# Fitting a minibinder to urea carboxylase

An arginine on one helix of the target, urea carboxylase from Mycobacterium, offers a binder a positive charge, hydrogen-bond donors and a long stem to lean against. Beside it lies a nonpolar patch, bordered by loops and charged side chains. The starting design, a 66-residue minibinder, covers this site mainly with its first two helices and the loop between them.

Target sequence, possibly one domain of the enzyme: MTTAATAALVPGAVILDQTVAARASWSAVVAAGDVLTIADLYGNQAVDCLLYSAADTSVRYSAPETIRRQGRITLTTGSVLRADTGMALMTVVDDEVGAHDTLGGACSKESNTLRYGPHTWSQHGCKENFLIEGARHGLGARDLSSNINWFMNVPVDPDGALGIVDGLSAPGKRVAVRAEVETLVLVSNCPQINNPCNGFDPTPVQMIVTRPAQAGGA

Starting binder: EELISKEEFTELENEKLDWLERESGQKLSKEEKKKFIKKQFEEYSEGNPDPDYVTREEFLEAIGLL

Co-folded model of the target and the binder:
């Protein structure tokens, strides 16, 4: 059986090209100017993401700062993914989906148990995936910050209530982010099987980092 | 009231990390595990009267994955 695969949204020298198995974690340091393409190979698959400045991991992605600065609750082309200090970490430079969540948070073993019952106690969540990837980079549990949920649809009712529904992406849809500084990216290919955010059946995704041809001076 | 020794903490954190490796499909080197557990213990024991122990609450926070 042939595994699904696709190409980067932004052409350039390929730095890495990896498939992340369903429910698995991934991490990479993306050099400034390089572009990470994330591909939802089978559709309806959420990809949770944490971002840190590689030079100083105390500088980390902030959903509140990003939302406040852009004036919108969803992420798409043109969104600047900002740290709590205001520093731009990455910019969404291309997006085939139209809206990505940064409100819904990351699931955990605890949140699964509380939401879906004790039979889910042993199911790992995105927070557990972040913990193991963070450990590779010297991060502990207290270093986990707010996250992005690529491809995830989290509707907000007029009363402010958040929902959990099927994701917005179709098979092969992609999003691309350019690193504005050297950025440590932690990913959890969301393992959730208890609600519709992954169609109850997590699937693989693809991570491609490309280095565009160096632009000359202005 | 209940105290977890550094040795007990290390053993339990290693068991948690082994479970995480199986579920995530990722492997950590022995050195990565040691550094992670050391960082966790130091952060959660900070300010305790005995630096070689954490409280039960501190331990539960460290393994509860926030």
């Amino acid at each position: 059986m042939t595994t699904a695969a696709t190409a980067a949204l932004v052409p350039g020298a390929v730095i890495l090209d990896q498939t992340v198995a369903a429910r698995a974690s991934w991490s990479a340091v993306v050099a400034a100017g390089d572009v990470l393409t994330i591909a939802d190979l089978y559709g309806n698959q959420a990809v949770d993401c944490l971002l840190y400045s590689a030079a100083d991991t105390s500088v980390r992605y902030s959903a509140p700062e990003t939302i406040r600065r852009q004036g919108r609750i969803t992420l798409t082309t043109g969104s600047v993914l900002r740290a709590d200090t205001g520093m731009a970490l990455m910019t969404v430079v291309d997006d085939e989906v139209g809206a990505h969540d940064t409100l819904g948070g990351a699931c955990s073993k605890e949140s699964n148990t509380l939401r879906y019952g004790p039979h889910t106690w042993s199911q790992h969540g995105c927070k557990e995936n972040f913990l193991i990837e963070g450990a590779r980079h010297g991060l502990g549990a207290r270093d986990l910050s707010s996250n992005i949920n690529w491809f995830m649809n989290v509707p907000v009712d007029p009363d402010g209530a958040l929902g959990i529904v099927d994701g917005l992406s179709a098979p092969g849809k992609r999003v691309a982010v350019r690193a504005e500084v050297e950025t440590l990216v932690l990913v959890s290919n969301c393992p959730q099987i208890n609600n519709p955010c992954n169609g109850f059946d997590p699937t693989p995704v693809q991570m491609i980092v490309t280095r565009p041809a160096q632009a000359g001076g202005a | 009231e209940e105290l977890i020794s550094k040795e007990e903490f290390t053993e339990l954190e290693n068991e948690k990390l082994d479970w995480l490796e199986r579920e995530s499909g990722q492997k950590l080197s022995k050195e990565e595990k040691k550094k992670f557990i050391k960082k966790q213990f130091e952060e959660y024991s900070e300010g305790n009267p005995d630096p070689d122990y954490v409280t039960r609450e501190e331990f539960l926070e460290a393994i509860g994955l926030l």

The arginine is target Arg136, and the patch comprises target Leu131, Ile132 and Ala135. Every structure and binding effect described here is computed, not measured. Each trial makes one replacement in the binder and is compared with the parent sequence, the best design so far. Only a replacement that ranks higher is carried forward.

## The polar rim

Trial 1. Binder Glu23, in helix 1, lies against target His124 and hydrogen-bonds to it. What does p.Glu23Asp do?

Prediction: The rank is about the same. Aspartate keeps both interactions, which suggests that the shorter acid has enough reach.

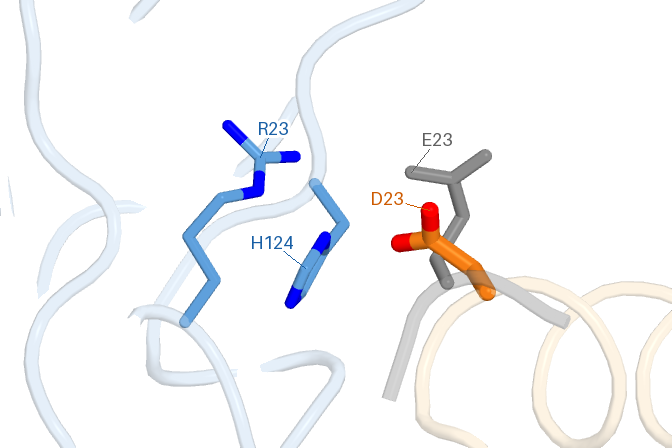
The site of p.Glu23Asp, with the old side chain gray, the new one orange, and target Arg23 and His124 blue. Dashes in these pictures mark polar contacts in a single prediction; some don't hold up in repeat predictions, and the text doesn't count them.

Trial 2. In helix 3, binder Glu61 forms a salt bridge with target Arg142. How does p.Glu61Asp fare?

Prediction: It ranks roughly level with the parent sequence. Asp61 only grazes the arginine, so the lost salt bridge seems to contribute little.

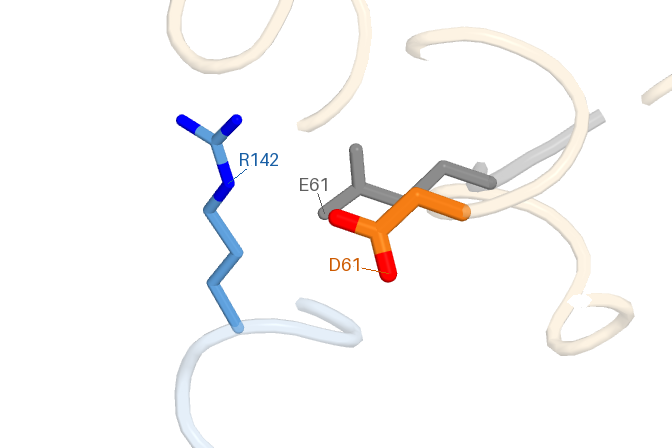
Replacement p.Glu61Asp beside target Arg142.

Trial 3. Binder Leu65, near the chain's end, has no lasting contact with the target. What follows from p.Leu65Lys?

Prediction: The design holds about the same rank. Lys65 brushes target Glu110, apparently too loosely for the opposite charges to matter.

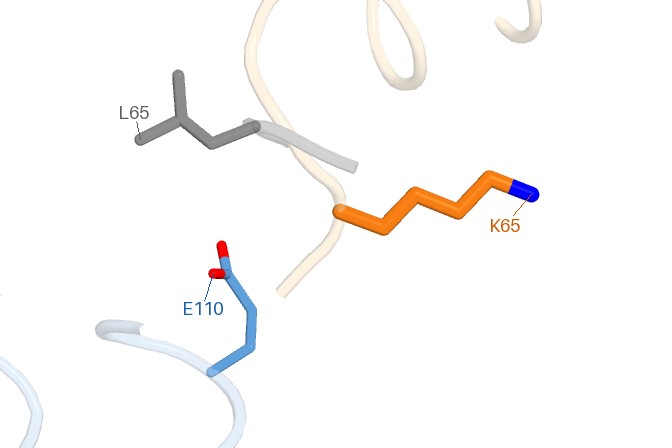
Replacement p.Leu65Lys and target Glu110, with the old binder overlaid on the new pose.

## The nonpolar patch

Trial 4. Binder Phe36, in helix 2, rests on target Leu131, Ala135 and Gly140. Where does p.Phe36Glu rank?

Prediction: It ranks lower. No reliable bound arrangement emerges, so the new contacts are unknown. A likely cost is stripping water from a carboxylate in a place that offers it no charged partner.

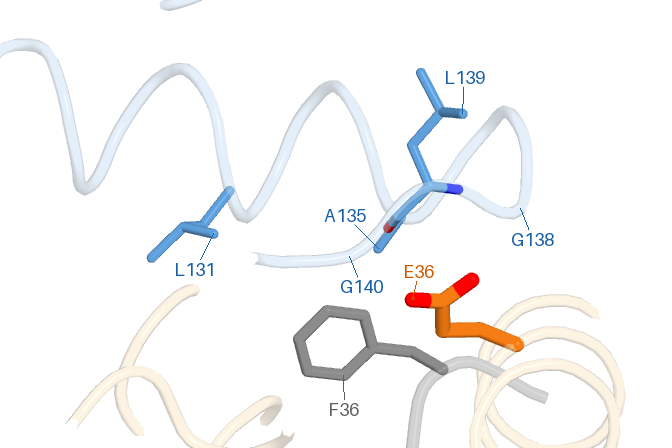
Replacement p.Phe36Glu with target Leu131, Ala135 and Gly140.

Trial 5. From the connecting loop, binder Leu28 nestles against target Ile132, Ala135 and Arg136. What is the effect of p.Leu28Phe?

Prediction: The variant ranks far lower, and its placement on the target is uncertain. Both side chains are nonpolar, so the trouble is probably shape: a rigid ring may not fit where branched leucine does.

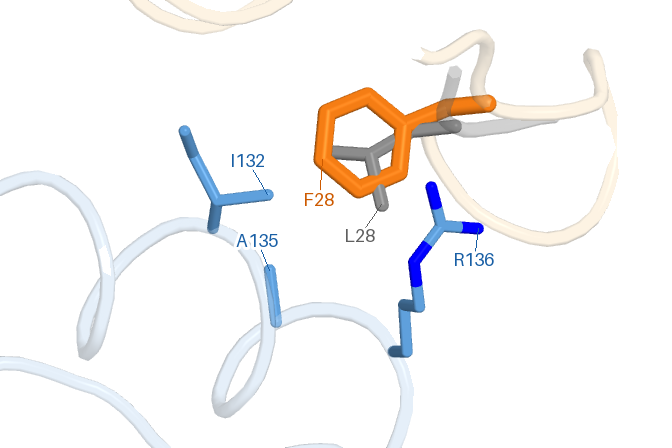
Target Ile132, Ala135 and Arg136 around p.Leu28Phe.

Trial 6. Binder Leu20, in helix 1, sits against target Glu128, Leu131 and Ile132. How does p.Leu20Lys compare?

Prediction: Lysine ranks lower and yields no dependable model of the complex. It could in principle pair with target Glu128, but a charge beside the nonpolar residues plausibly costs more than it returns.

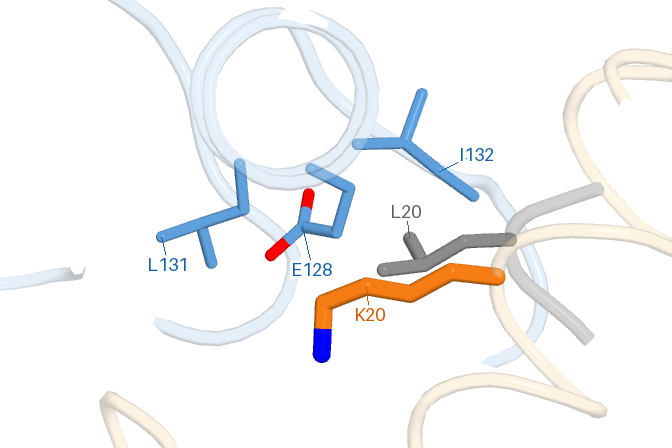
Replacement p.Leu20Lys with target Glu128, Leu131 and Ile132.

## Backbone contacts along the strand, helix and loop

Trial 7. Binder Ser24, at the end of helix 1, lightly touches target Arg23, Ala24, Ser25, Asn129 and Ile132. What happens with p.Ser24Ala?

Prediction: The rank hardly moves. The new alanine's backbone hydrogen-bonds to the backbone of target Ser25, in a strand. That bond needs no hydroxyl, which may be why either small residue serves.

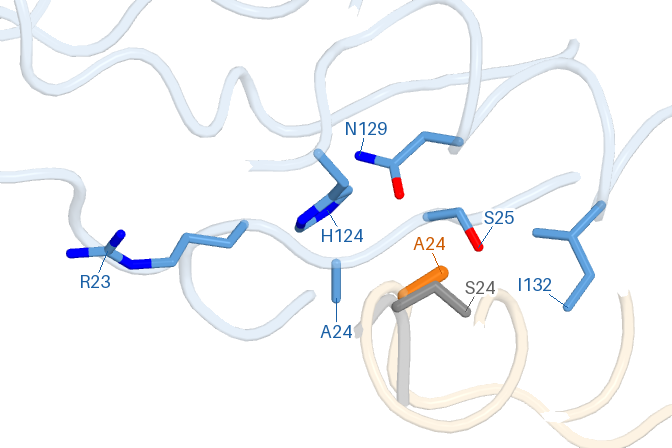
Replacement p.Ser24Ala near target Arg23, Ala24, Ser25, Asn129 and Ile132.

Trial 8. The backbone of binder Lys27, in the connecting loop, hydrogen-bonds to target Arg136. What does the charge reversal p.Lys27Glu bring?

Prediction: Variant and parent sequence rank about equally. Glu27 keeps the backbone bond, so side-chain charge appears unimportant here.

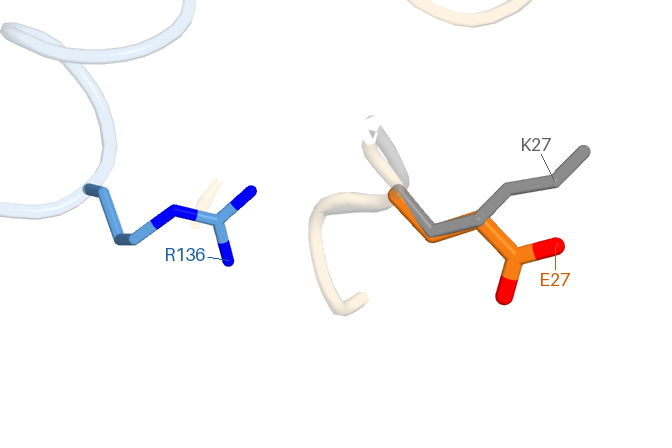
Target Arg136 next to p.Lys27Glu.

Trial 9. The ring of binder Phe36 covers target Leu131, Ala135 and Gly140. How does p.Phe36Gln rank?

Prediction: It ranks about the same. Gln36 lies against target Ala135 and Gly138 and hydrogen-bonds to the backbone of Leu139. Since glutamine resembles glutamate in size, the drop in trial 4 probably reflects the charge, or the lack of a hydrogen-bond donor, more than the missing ring.

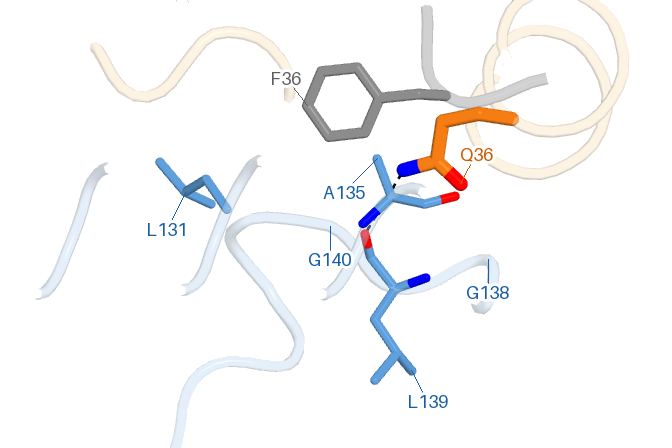
Replacement p.Phe36Gln with target Ala135, Gly138 and Leu139.

## Around target Arg136 and at the binder's tail

Trial 10. Binder Glu32, in helix 2, lies along target Arg136 and forms a salt bridge with it. What comes of p.Glu32Phe?

Prediction: The design ranks lower, with no trustworthy bound position. Aromatic rings can stack on arginine, but here a ring seems a poor substitute for the flexible acid.

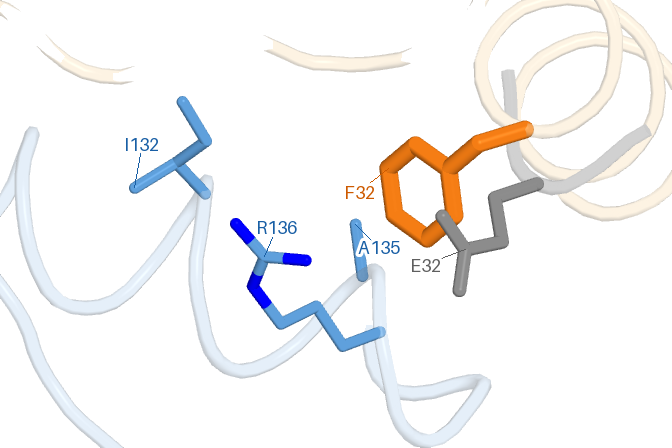
Replacement p.Glu32Phe with target Ile132, Ala135 and Arg136.

Trial 11. The binder's terminal residue, Leu66, just reaches target Glu110. Where does p.Leu66Phe place the design?

Prediction: Its rank is essentially unchanged. Phenylalanine makes the same glancing contact, suggesting that the tail has little surface to engage.

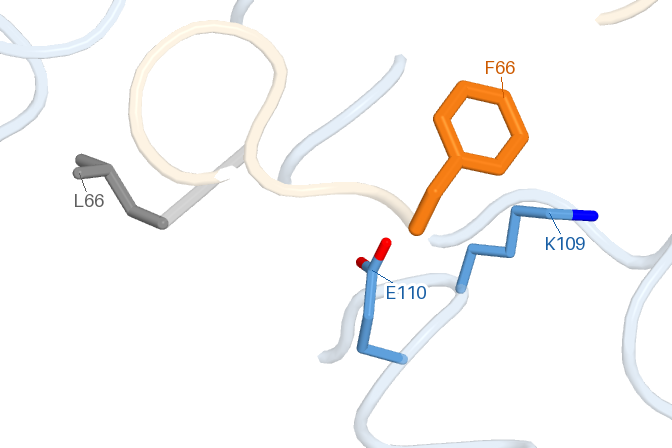
Replacement p.Leu66Phe with target Lys109 and Glu110, the old binder superimposed on the new pose.

Trial 12. Binder Glu32 still leans on target Arg136 and pairs with its charge. How does p.Glu32Gly fare?

Prediction: Glycine ranks lower, and the complex is too uncertain to read contacts from. Removing the side chain presumably takes a partner from the arginine, and glycine may also loosen helix 2.

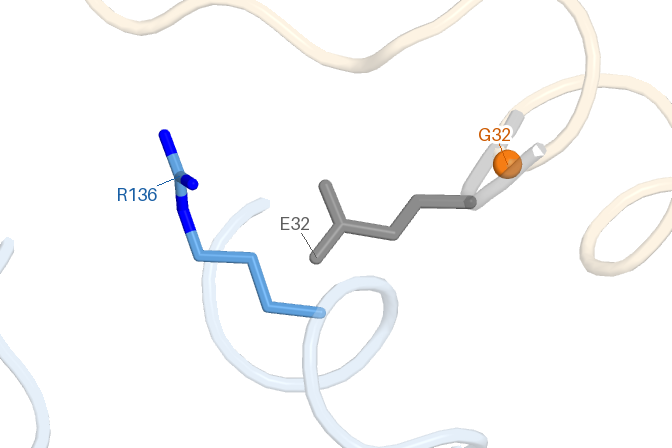
Replacement p.Glu32Gly and target Arg136.

Trial 13. In the connecting loop, binder Gln26 touches target Ser25 and Glu133 and hydrogen-bonds to the Ser25 backbone and to Arg136. What does p.Gln26Asn do?

Prediction: It ranks higher and becomes the parent sequence. Asn26 keeps the backbone bond, gives up the bond to target Arg136, and adds hydrogen bonds to the target's Ser25 side chain and Glu133. The shorter amide may sit more neatly against the strand.

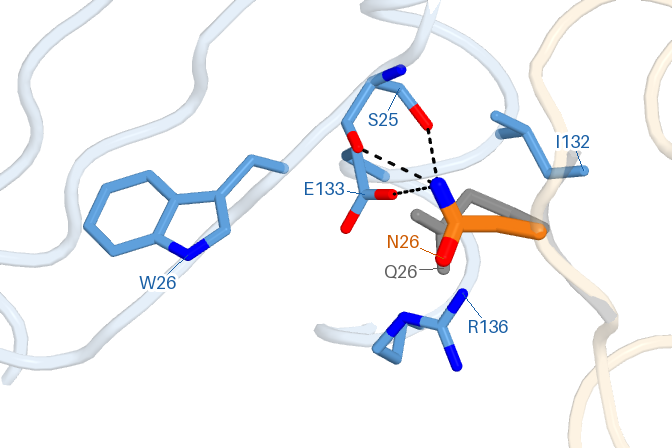
Replacement p.Gln26Asn among target Ser25, Glu133 and Arg136.

## The target's central helix and its flanks

Trial 14. Binder Lys16, in helix 1, makes no consistent contact with the target. What is the effect of p.Lys16Arg?

Prediction: Arginine ranks higher and joins Asn26 in the parent sequence. Arg16 only skims target Leu131, while binder Leu20 loses touch with target Ile132. These contacts do not explain the gain.

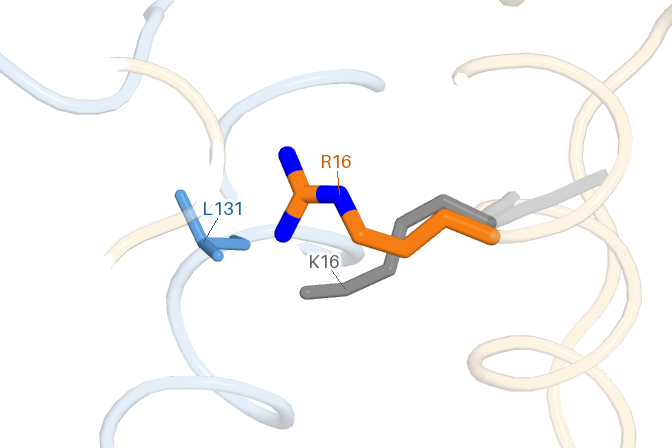
Replacement p.Lys16Arg near target Leu131.

Trial 15. In this parent sequence, binder Glu32 rests against target Arg136 without a salt bridge. How does p.Glu32Asn compare?

Prediction: The replacement ranks lower. Asn32 scarcely reaches target Ala135 and Arg136, and binder Asn26 loses its bond to target Glu133. Taken with phenylalanine and glycine, this suggests that glutamate's reach, and perhaps its charge, matter even without a close ion pair.

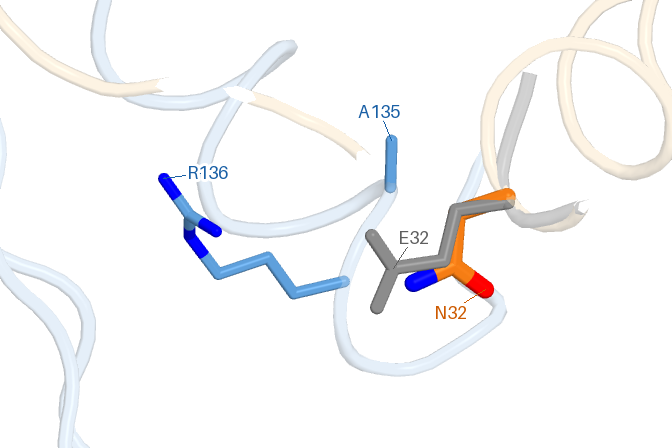
Target Ala135 and Arg136 beside p.Glu32Asn.

Trial 16. Binder Leu20 now has target Glu128 as its steady contact. What happens with p.Leu20Glu?

Prediction: The design ranks far lower. Glu20 nevertheless forms a salt bridge with target Lys109, hydrogen-bonds to His124 and presses against Glu128 and Ile132. Meanwhile binder Trp19 parts from target His124, and binder Leu28 from target Ala135. The new polar bonds probably cannot repay the lost packing and the cost of placing an acid between another acid and a nonpolar surface.

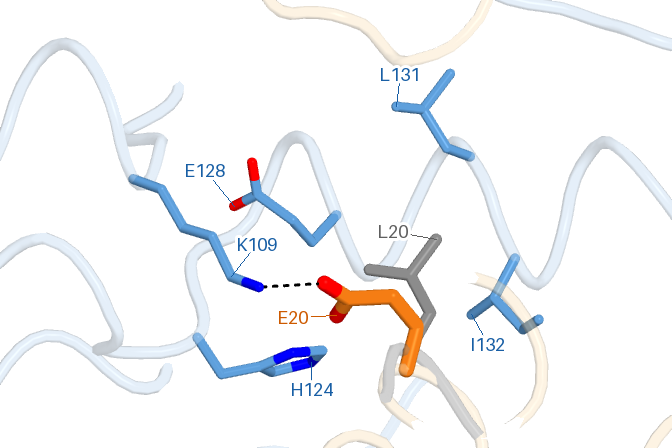
Replacement p.Leu20Glu with target Lys109, His124, Glu128 and Ile132.

Trial 17. Binder Ala62, in helix 3, makes faint contact with target Ala141. Where does p.Ala62Arg rank?

Prediction: It ranks lower than the parent sequence. Arg62 finds no stable partner on the target, so the contacts leave the decline unexplained.

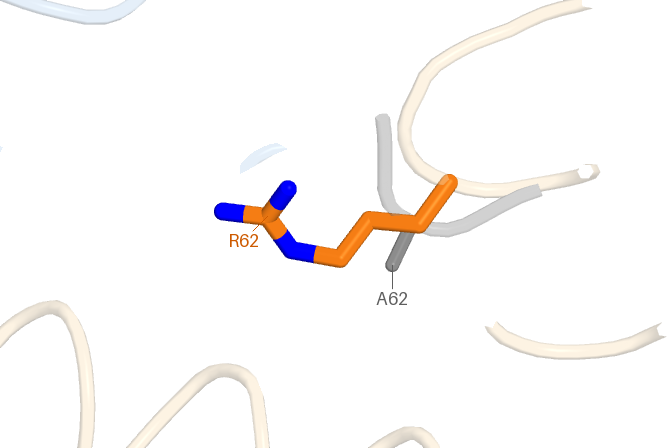
Replacement p.Ala62Arg, with no target residue near enough to draw.

Trial 18. Binder Leu20 continues to lean on target Glu128. What follows from p.Leu20Met?

Prediction: Methionine ranks higher and is carried forward. Met20 spans target Glu128, Leu131 and Ile132, and binder Phe36 regains target Leu131, although binder Asn26 loses its bond to target Glu133. A flexible, uncharged chain probably restores nonpolar contact in this parent sequence, which fits the lower ranks of both lysine and glutamate here.

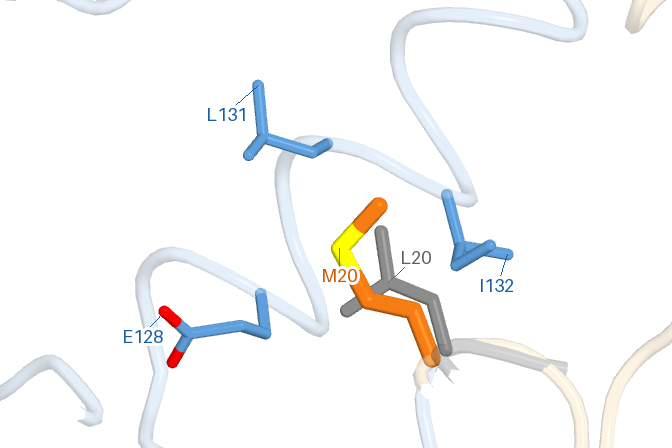
Replacement p.Leu20Met with target Glu128, Leu131 and Ile132.

## The whole interface

The best design carries p.Lys16Arg + p.Leu20Met + p.Gln26Asn. It ranks far higher than the starting binder, and its interface is predicted with confidence.

Final binder: EELISKEEFTELENERLDWMERESGNKLSKEEKKKFIKKQFEEYSEGNPDPDYVTREEFLEAIGLL

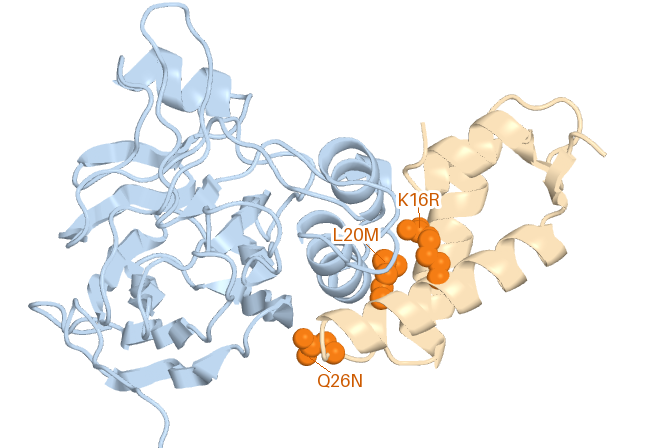
The final complex, with the target pale blue, the binder pale orange and the side chains that differ from the start as orange spheres.

The predictions favor uncharged side chains of suitable shape over target Leu131, Ile132 and Ala135: methionine at binder position 20, leucine at 28, and phenylalanine or glutamine at 36. Beside that patch, they favor binder Glu32 against target Arg136 and binder Asn26 bonded to target Ser25. Arginine is preferred to lysine at binder position 16, for unclear reasons.

Other modelled contacts flank this core. Binder Trp19 lies against target Lys109, His124 and Glu128, while binder Lys39, Gln40, Glu43 and Tyr44 line the target from Gly138 to Asp143, though no trial tests their importance. Binder positions 24 and 27 bond through the backbone and accept the replacements tried, as do positions 23, 61, 65 and 66.

For predicted binding, the binder should avoid either charge at position 20, an acid at 36, an aromatic ring at 28, arginine at 62 and the loss of glutamate at 32. Above all, the predictions favor keeping the nonpolar patch snugly covered over adding salt bridges around it.